Engineer: The target is the HRDC domain of ribonuclease D from Gluconacetobacter diazotrophicus: NRRMLGVLRAITAWREREAQRVNVPRQRLLKDESLLEIAATAPADVDALARIRGVSRGFAEGKSGTGILEAVAAARALPDGA

The starting antibody Fv is: VH: QVQLQESGPGLVKPSETLSLTCTVSGFIVSDYSLHWVRQAPGKGLEWLGVIFTSGNTYYNTPFTSRLTISVDTSKNQFSLKLSSVTAADTAVYYCARMENLAFDHWGQGTLVTVSS VL: EIVLTQSPDFQSVTPKEKVTITCRASQSIGNALHWYQQKPDQSPKLLIKHAKTLVSGIPSRFSGSGSGTDFTLTINSLEAEDAATYYCQQSFGLPYTFGQGTKLEIK

Predicted structure:
């Protein structure tokens, strides 16, 4: 599951940076359970992200959702086995 | 209210560096991923690269050795440098903001001609 | 790299007709497909995001459909102002890519 680990690494890093930027605890921004589900499903669009438990449509449509979806898109660009 | 505006020299000599700045208003550069897209005369749109809110960049494959995208948060600007230009780099250059994975706002575009 | 192939490259159309433009992705991209309109000497303008969602302020004669690999932009009852080049763009994976464009002219 190298692609899943790549996505997980990317969205965890995003959560750490964003939590610092907006000065909130990381679990309040996005819970670990939601992070794991995002890594497992690798959502490609707002609709897919909004279906993740713990992710509201408002969150998915906002800056946070864009950041997560971009991190997923970037993880897909990584070569397999690199 | 959201606006992006490209600026820079319209004429660049071959082998030199093309340098453009995008000045934005209505949003803070560090809140969005910021992109450059170009269009050669009479041709389609070509995505060049992005700078993410993290400061990390990703450049389209043909440009990995020549392209630099950077941000200046104090001026609310981001920029493009493309080194070693040739006539093939003549194009209209657009800066664009991404929201919901789509380019919701674009600059007006600036033509850069590479000529002796 | 995900290649987007539009069809047709060019179409000359009578006003009030229905126009269909297609975009085919070289792999499944879910709904991560967006449509832009570009008039001569203007910046691209976002019309439809995520395959089907009409952007606020865009006339309702524009609609999008499809998912996976096959996507369609439809213009019901074409108007003279719709003469433009239309592009699809995928956001499924980097590098982001555009289709080659479809130019519409009005007879």
């Amino acid at each position: 599951n190298r692609r899943m680990l790549g996505v997980l690494r990317a969205i965890t890093a995003w959560r750490e940076r964003e939590a610092q930027r907006v000065n909130v605890p990381r679990q309040r921004l996005l819970k670990d359970e939601s992070l794991l589900e995002i890594a497992a499903t690798a959502p490609a669009d707002v609709d897919a992200l909004a279906r993740i438990r713990g992710v509201s449509r408002g969150f998915a449509e906002g800056k946070s959702g864009t950041g997560i979806l971009e991190a997923v898109a970037a993880a897909r660009a990584l070569p397999d086995g690199a | 209210q959201v606006q992006l505006q490209e600026s820079g020299p319209g004429l660049v000599k071959p082998s030199e560096t093309l340098s453009l700045t995008c000045t934005v208003s209505g949003f803070i550069v560090s809140d969005y991923s910021l992109h450059w897209v170009r269009q050669a005369p009479g041709k389609g749109l070509e995505w060049l690269g992005v700078i993410f809110t993290s400061g990390n960049t990703y450049y389209n494959t043909p440009f990995t050795s020549r392209l630099t995208i950077s941000v200046d948060t104090s001026k609310n600007q981001f920029s493009l440098k493309l080194s070693s230009v040739t006539a093939a780099d003549t194009a209209v250059y657009y800066c664009a903001r991404m929201e919901n994975l789509a380019f919701d706002h674009w600059g007006q575009g600036t033509l850069v001609t590479v000529s002796s | 790299e995900i290649v987007l192939t539009q069809s047709p490259d060019f179409q000359s159309v009578t006003p009030k007709e229905k126009v269909t433009i297609t975009c085919r992705a070289s792999q499944s991209i879910g709904n991560a497909l967006h449509w832009y309109q570009q008039k001569p000497d203007q910046s691209p303008k976002l019309l439809i995001k995520h395959a089907k969602t009409l952007v606020s302020g865009i006339p309702s004669r524009f609609s999008g459909s499809g998912s996976g690999t096959d996507f369609t932009l439809t213009i019901n009852s074409l108007e003279a102002e719709d003469a433009a080049t239309y592009y699809c763009q995928q956001s499924f994976g980097l590098p982001y890519t555009f289709g080659q464009g479809t130019k519409l002219e009005i007879k």

Where do they meet?

Analyst: Mainly along the target helix bearing K63, T66, E70, A73, A74, R76 and A77, and around the target's A44 to D47. The heavy chain surrounds E70 and reaches R17 and R21, while the light chain covers the alanines, R76 and D45. Numbering is sequential along each chain, and residues without a chain name are the target's. Every structure and binding outcome here is a computational prediction, not a measurement.

Engineer: What does light-chain H50Y do?

Analyst: It ranks level with the start, which remains the current lead. The CDR-L2 histidine rests against D45 and V46. Tyrosine keeps only D45, at no apparent net cost.

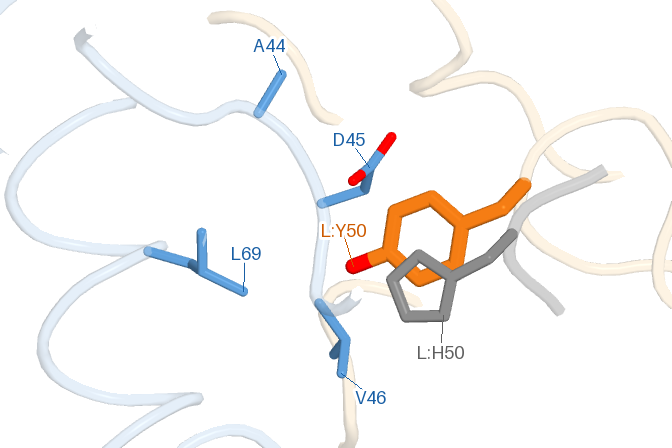
Light-chain H50Y, with the old side chain gray, the new one orange, and target A44, D45, V46 and L69 blue. Each close-up shows one of several predicted models, with close polar atoms joined by dashes; a bond that most other predictions lack is treated as absent in the text.

Engineer: And light-chain F92Q?

Analyst: That ranks slightly worse. In CDR-L3, phenylalanine lies against A44 and R76, and its backbone hydrogen-bonds to R76. Glutamine only grazes both, suggesting that a flexible polar group fills this space less well than a ring.

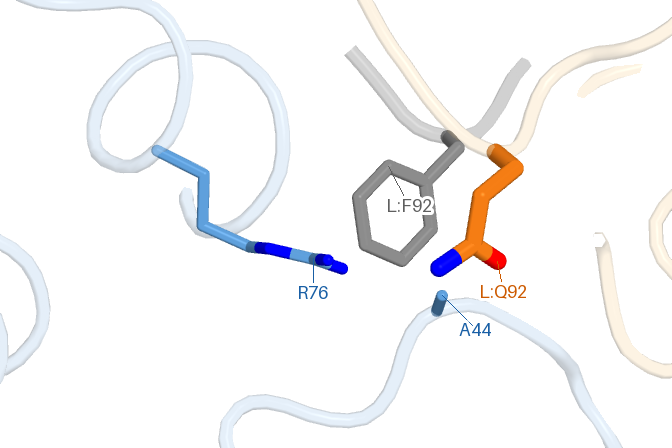
Light-chain F92Q beside target A44 and R76.

Engineer: How about heavy-chain F52E + light-chain H50K + light-chain G93V?

Analyst: The mutant ties with the current lead. Glutamate replaces ring packing on E70 with a like charge, and lysine keeps V46 but leaves D45 and nears the positive R57. Valine adds contact with R76 and A77. Gains and losses may cancel, but they cannot be separated here.

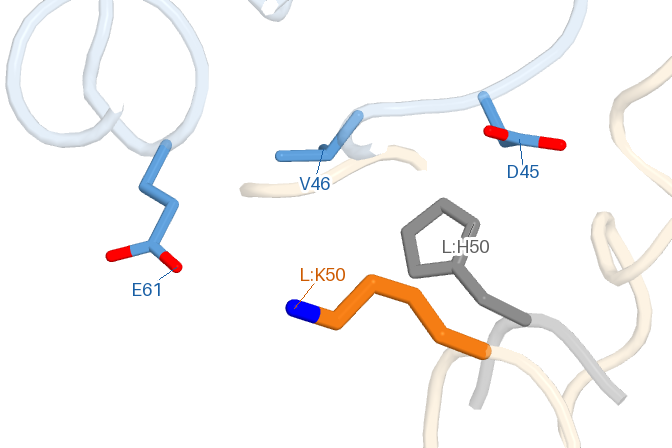
Light-chain H50K near target D45, V46 and E61.

Engineer: What happens with heavy-chain D31Q?

Analyst: The ranking hardly moves. The CDR-H1 aspartate's salt bridges to R21 and K63 give way to a hydrogen bond with K63, so its charge seems dispensable.

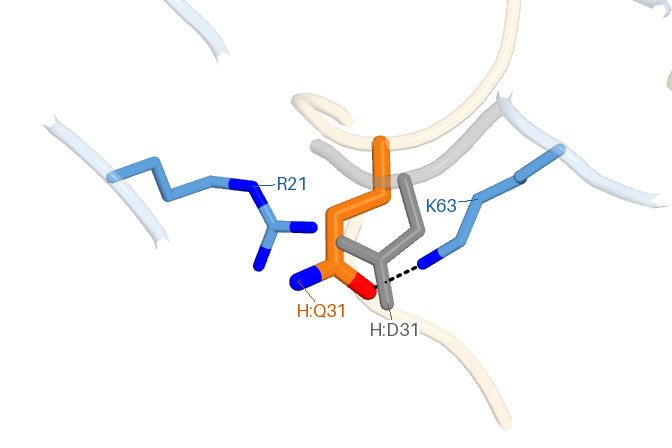
Heavy-chain D31Q with target R21 and K63.

Engineer: And light-chain L94Y?

Analyst: It underperforms in silico. Leucine sits on A74, whereas tyrosine lies on A73 and A77, and heavy-chain contacts with R17, R21 and V46 disappear. The larger ring may fit this alanine patch less well.

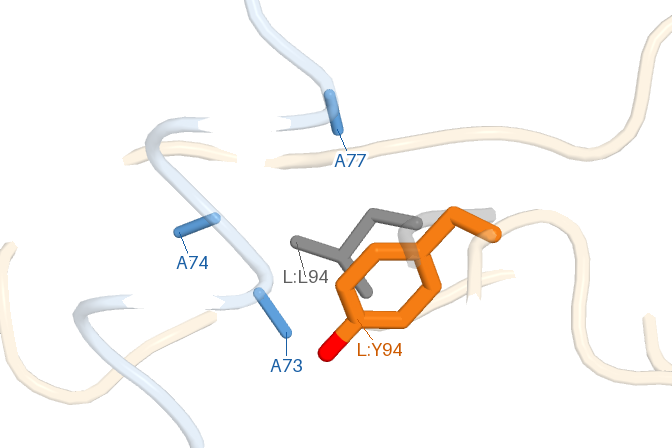
Light-chain L94Y against target A73, A74 and A77.

Engineer: What about light-chain F92Y?

Analyst: It ranks about the same. Tyrosine preserves the packing on A44 and R76 and the backbone hydrogen bond. Set beside the glutamine mutant, this suggests that the ring matters and the hydroxyl adds little.

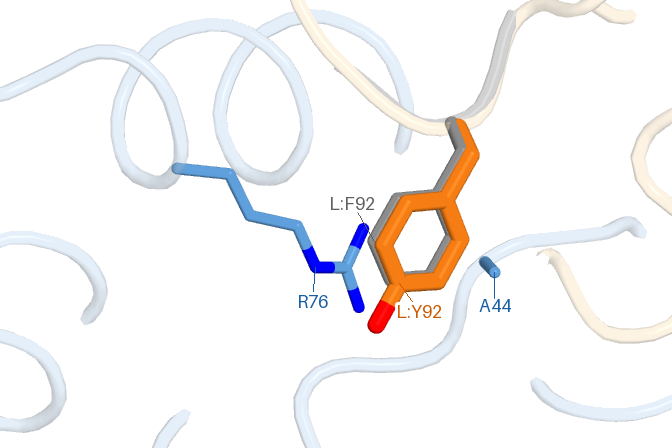
Light-chain F92Y beside target A44 and R76.

Engineer: How does heavy-chain S33R fare?

Analyst: It ranks far worse. The small CDR-H1 serine hydrogen-bonds to E70. Arginine could complement that charge, yet the mutant has no reliably predicted binding position. Lack of room is a plausible cause, though there are no trustworthy new contacts to confirm it.

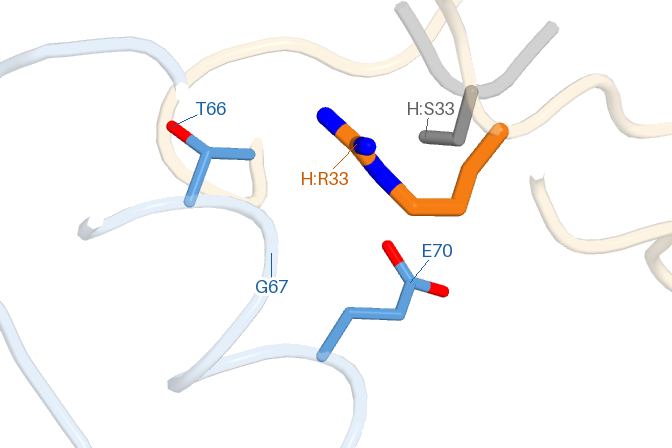
Heavy-chain S33R with target T66, G67 and E70.

Engineer: And light-chain G93M?

Analyst: This outperforms the start in silico and becomes the current lead. Glycine scarcely reaches A73, while methionine lies across R76 and A77. The neighbouring light-chain L94 also gains a backbone-to-backbone hydrogen bond with A73. Either addition could explain the gain in this background.

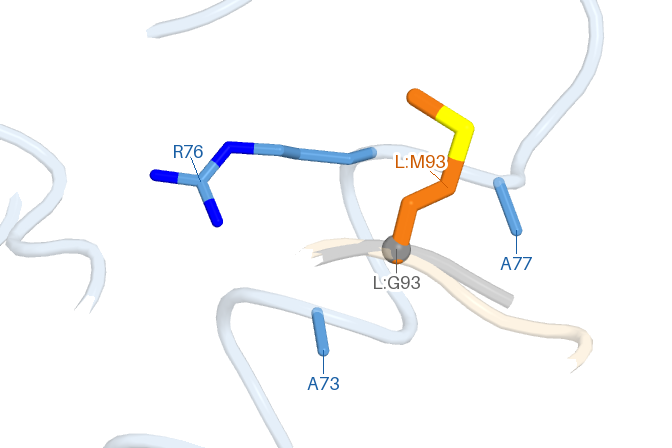
Light-chain G93M near target A73, R76 and A77.

Engineer: What about heavy-chain S33G + light-chain N31R + light-chain M93G?

Analyst: Together they rank worse than the current lead. Arginine adds a salt bridge to D47, but the serine's bond to E70 and the methionine's packing are gone, as are CDR-L3 backbone bonds to A73 and R76. No one mutation can be blamed from this alone.

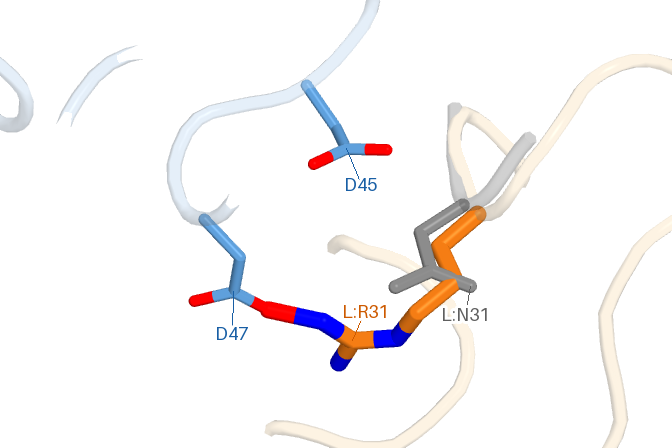
Light-chain N31R beside target D45 and D47.

Engineer: And light-chain N31R by itself?

Analyst: It ranks better, joining light-chain G93M in the current lead. Like asparagine, this CDR-L1 arginine contacts D45 and bonds to it through the backbone, but it also reaches D47 for a salt bridge. A long, positive side chain appears to suit this acidic patch, so the previous loss probably comes from the accompanying mutations.

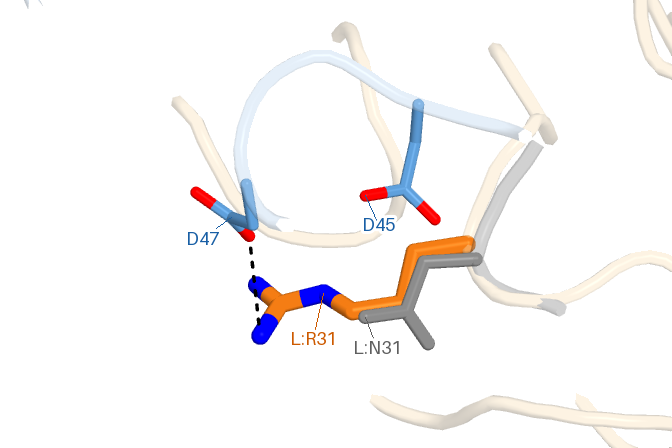
Light-chain N31R with target D45 and D47.

Engineer: What does light-chain L94I do?

Analyst: It slightly underperforms in silico. Isoleucine retains the A73 backbone bond and A74 contact and adds A77. However, heavy-chain Y58 loses A77, and heavy-chain contacts with R17 and R21 go too. Branching nearer the backbone may disturb the surrounding fit.

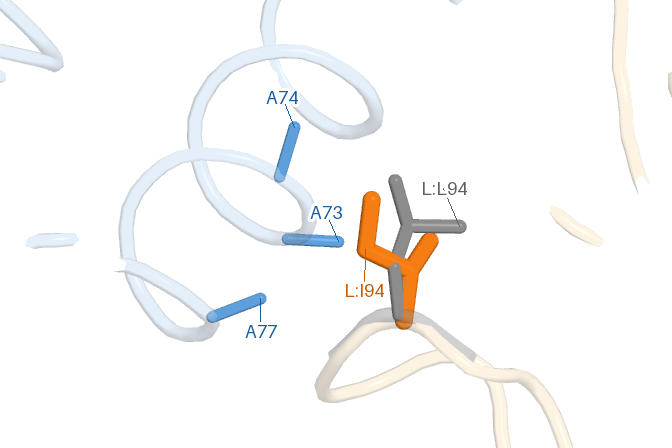
Light-chain L94I against target A73, A74 and A77.

Engineer: How about light-chain G30R?

Analyst: The mutant ranks worse. Glycine only brushes D45. Arginine hydrogen-bonds to the backbone of T41 and A42 but comes close to R76, and heavy-chain packing on E61, E70 and A77 is reduced. Repulsion from R76 may outweigh the new bonds.

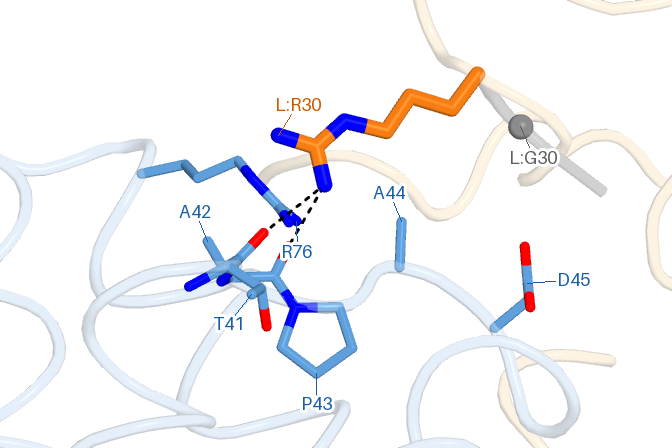
Light-chain G30R near target T41, A42, D45 and R76.

Engineer: And light-chain M93G + L94I + Y96F?

Analyst: That combination ranks worse. Glycine gives up the packing on R76 and A77, and isoleucine adds A77 but lacks the backbone bond to A73. Phenylalanine touches A73 as tyrosine does. The contacts point toward the first two mutations without isolating either.

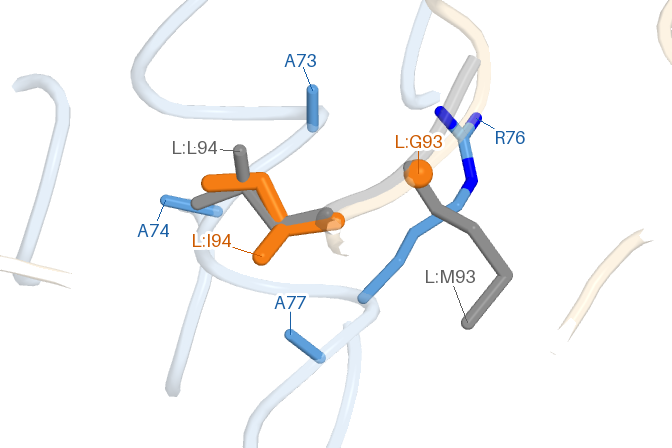
Light-chain M93G + L94I with target A73, A74, R76 and A77.

Engineer: What about heavy-chain M98S + light-chain K52T + light-chain M93G?

Analyst: It outperforms the current lead in silico and replaces it, keeping light-chain N31R. Each new residue touches less: serine largely withdraws from E70, threonine loses lysine's faint contact with D47, and glycine surrenders the packing on R76 and A77. In CDR-H3, heavy-chain N100 gains a side-chain hydrogen bond to T66, but other contacts vanish. The contacts do not readily explain the gain, and credit belongs to the set.

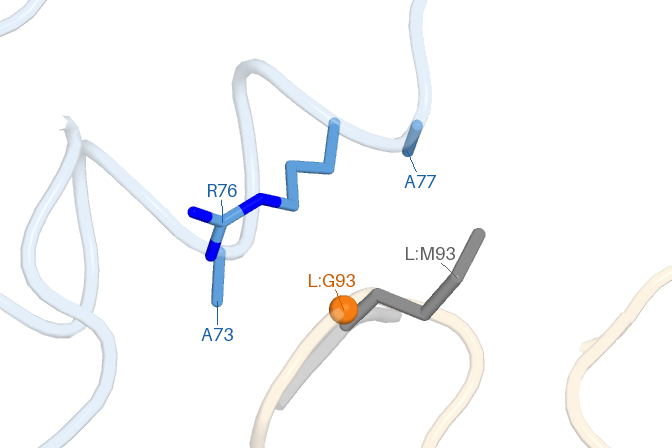
Light-chain M93G near target A73, R76 and A77.

Engineer: How does light-chain Y96F do alone?

Analyst: It ranks on a par with the current lead. Tyrosine now only skims E70 and A73, while phenylalanine settles against A73. The hydroxyl seems unnecessary.

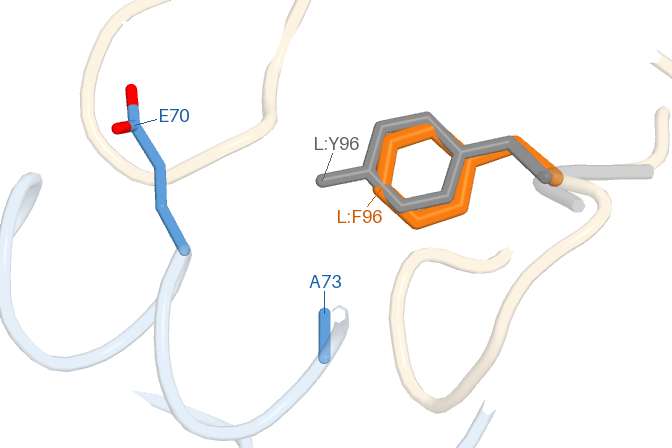
Light-chain Y96F beside target E70 and A73.

Engineer: And heavy-chain S33G + light-chain F92Y + light-chain L94I?

Analyst: There is no clear change, so the current lead stays. Glycine bonds to E70 through its backbone, perhaps standing in for the serine hydroxyl. Tyrosine keeps the phenylalanine's contacts, while isoleucine trades A73 and A74 for A77.

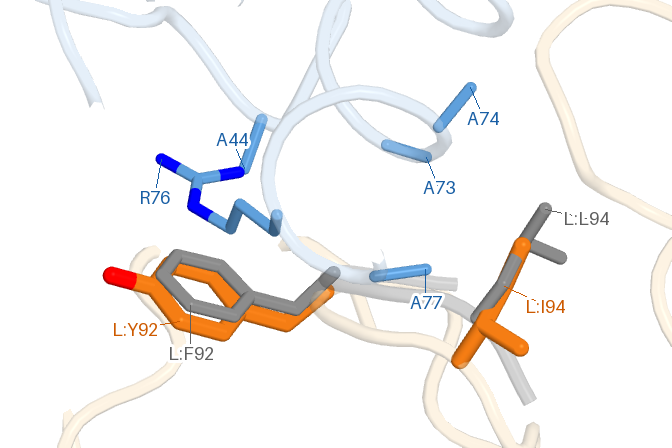
Light-chain F92Y + L94I with target A44, A73, A74, R76 and A77.

Engineer: What happens with light-chain A32H + H50Y + F92L?

Analyst: It underperforms by a wide margin in silico, and no dependable complex emerges. The original residues together cover A44, D45, V46 and R76. Since light-chain H50Y alone is neutral in the starting design, crowding by histidine at A44 or loss of the phenylalanine ring are likelier causes, though neither is isolated.

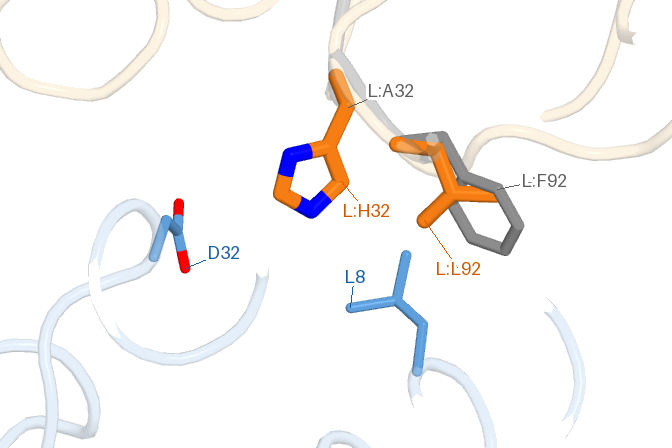
Light-chain A32H + F92L near target L8 and D32, with the old binder laid onto the new pose.

Engineer: And light-chain L94I alone, on this current lead?

Analyst: It ranks worse. The backbone bond to A73 survives, but the side chain moves from A74 to A77 while heavy-chain Y58 does the reverse, and heavy-chain L101 leaves T66. Leucine's shape seems to suit this arrangement better.

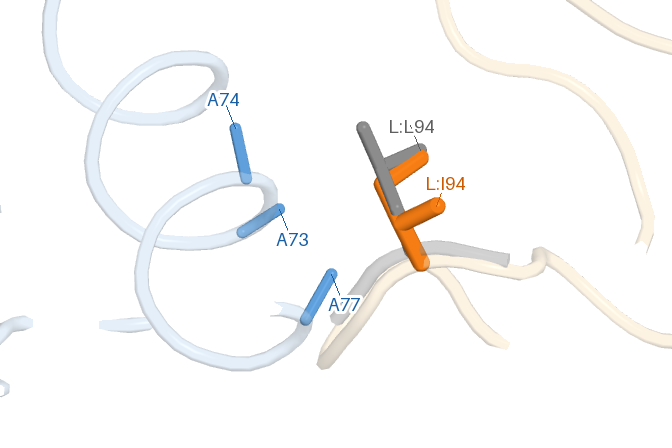
Light-chain L94I beside target A73, A74 and A77.

Engineer: What about heavy-chain E99Y?

Analyst: The ranking is essentially unchanged. The CDR-H3 glutamate hardly meets T66, whereas tyrosine rests on G62 and K63 and hydrogen-bonds to the backbone of E61 and K63. Those extra contacts bring no evident benefit, and the mutation is not kept.

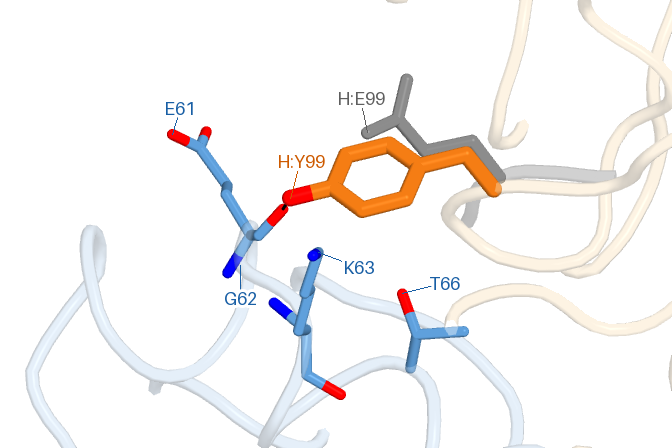
Heavy-chain E99Y with target E61, G62, K63 and T66.

Engineer: Which design ranks best overall?

Analyst: The one carrying heavy-chain M98S + light-chain N31R + light-chain K52T, with light-chain position 93 back at glycine. It ranks far better than the start and has a confidently predicted interface: VH: QVQLQESGPGLVKPSETLSLTCTVSGFIVSDYSLHWVRQAPGKGLEWLGVIFTSGNTYYNTPFTSRLTISVDTSKNQFSLKLSSVTAADTAVYYCARSENLAFDHWGQGTLVTVSS VL: EIVLTQSPDFQSVTPKEKVTITCRASQSIGRALHWYQQKPDQSPKLLIKHATTLVSGIPSRFSGSGSGTDFTLTINSLEAEDAATYYCQQSFGLPYTFGQGTKLEIK

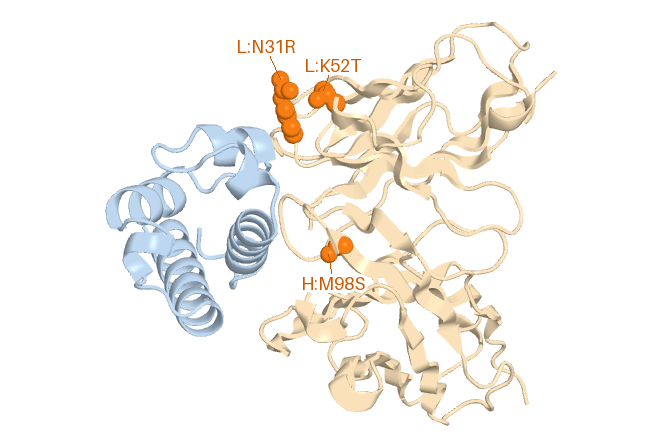
The final complex, with the target pale blue, the binder pale orange and side chains that differ from the start as orange spheres.

Engineer: So what does this target want from a binder?

Analyst: On the light chain, the predictions favor arginine at 31 to reach D47, an aromatic ring at 92 against A44 and R76, and leucine at 94 on A74. Light-chain A32 and H50 cover A44 to V46, with tyrosine tolerated at 50. Methionine at light-chain 93 helps in one background but is not required.

On the heavy chain, they favor a small residue at 33 that can hydrogen-bond to E70. Heavy-chain N100 bonds to E61 and T66, and heavy-chain L101 lies on T66, L69 and E70, though neither is varied. Heavy-chain S98 and light-chain T52 are supported only as part of a combination.

The predictions disfavor arginine at heavy-chain 33 or light-chain 30, tyrosine or isoleucine as lone changes at light-chain 94, light-chain A32H + H50Y + F92L together and, mildly, glutamine at light-chain 92. They favor positive charge where it has room and an acidic partner, and side chains shaped to the alanine patch over ones that merely touch more of it.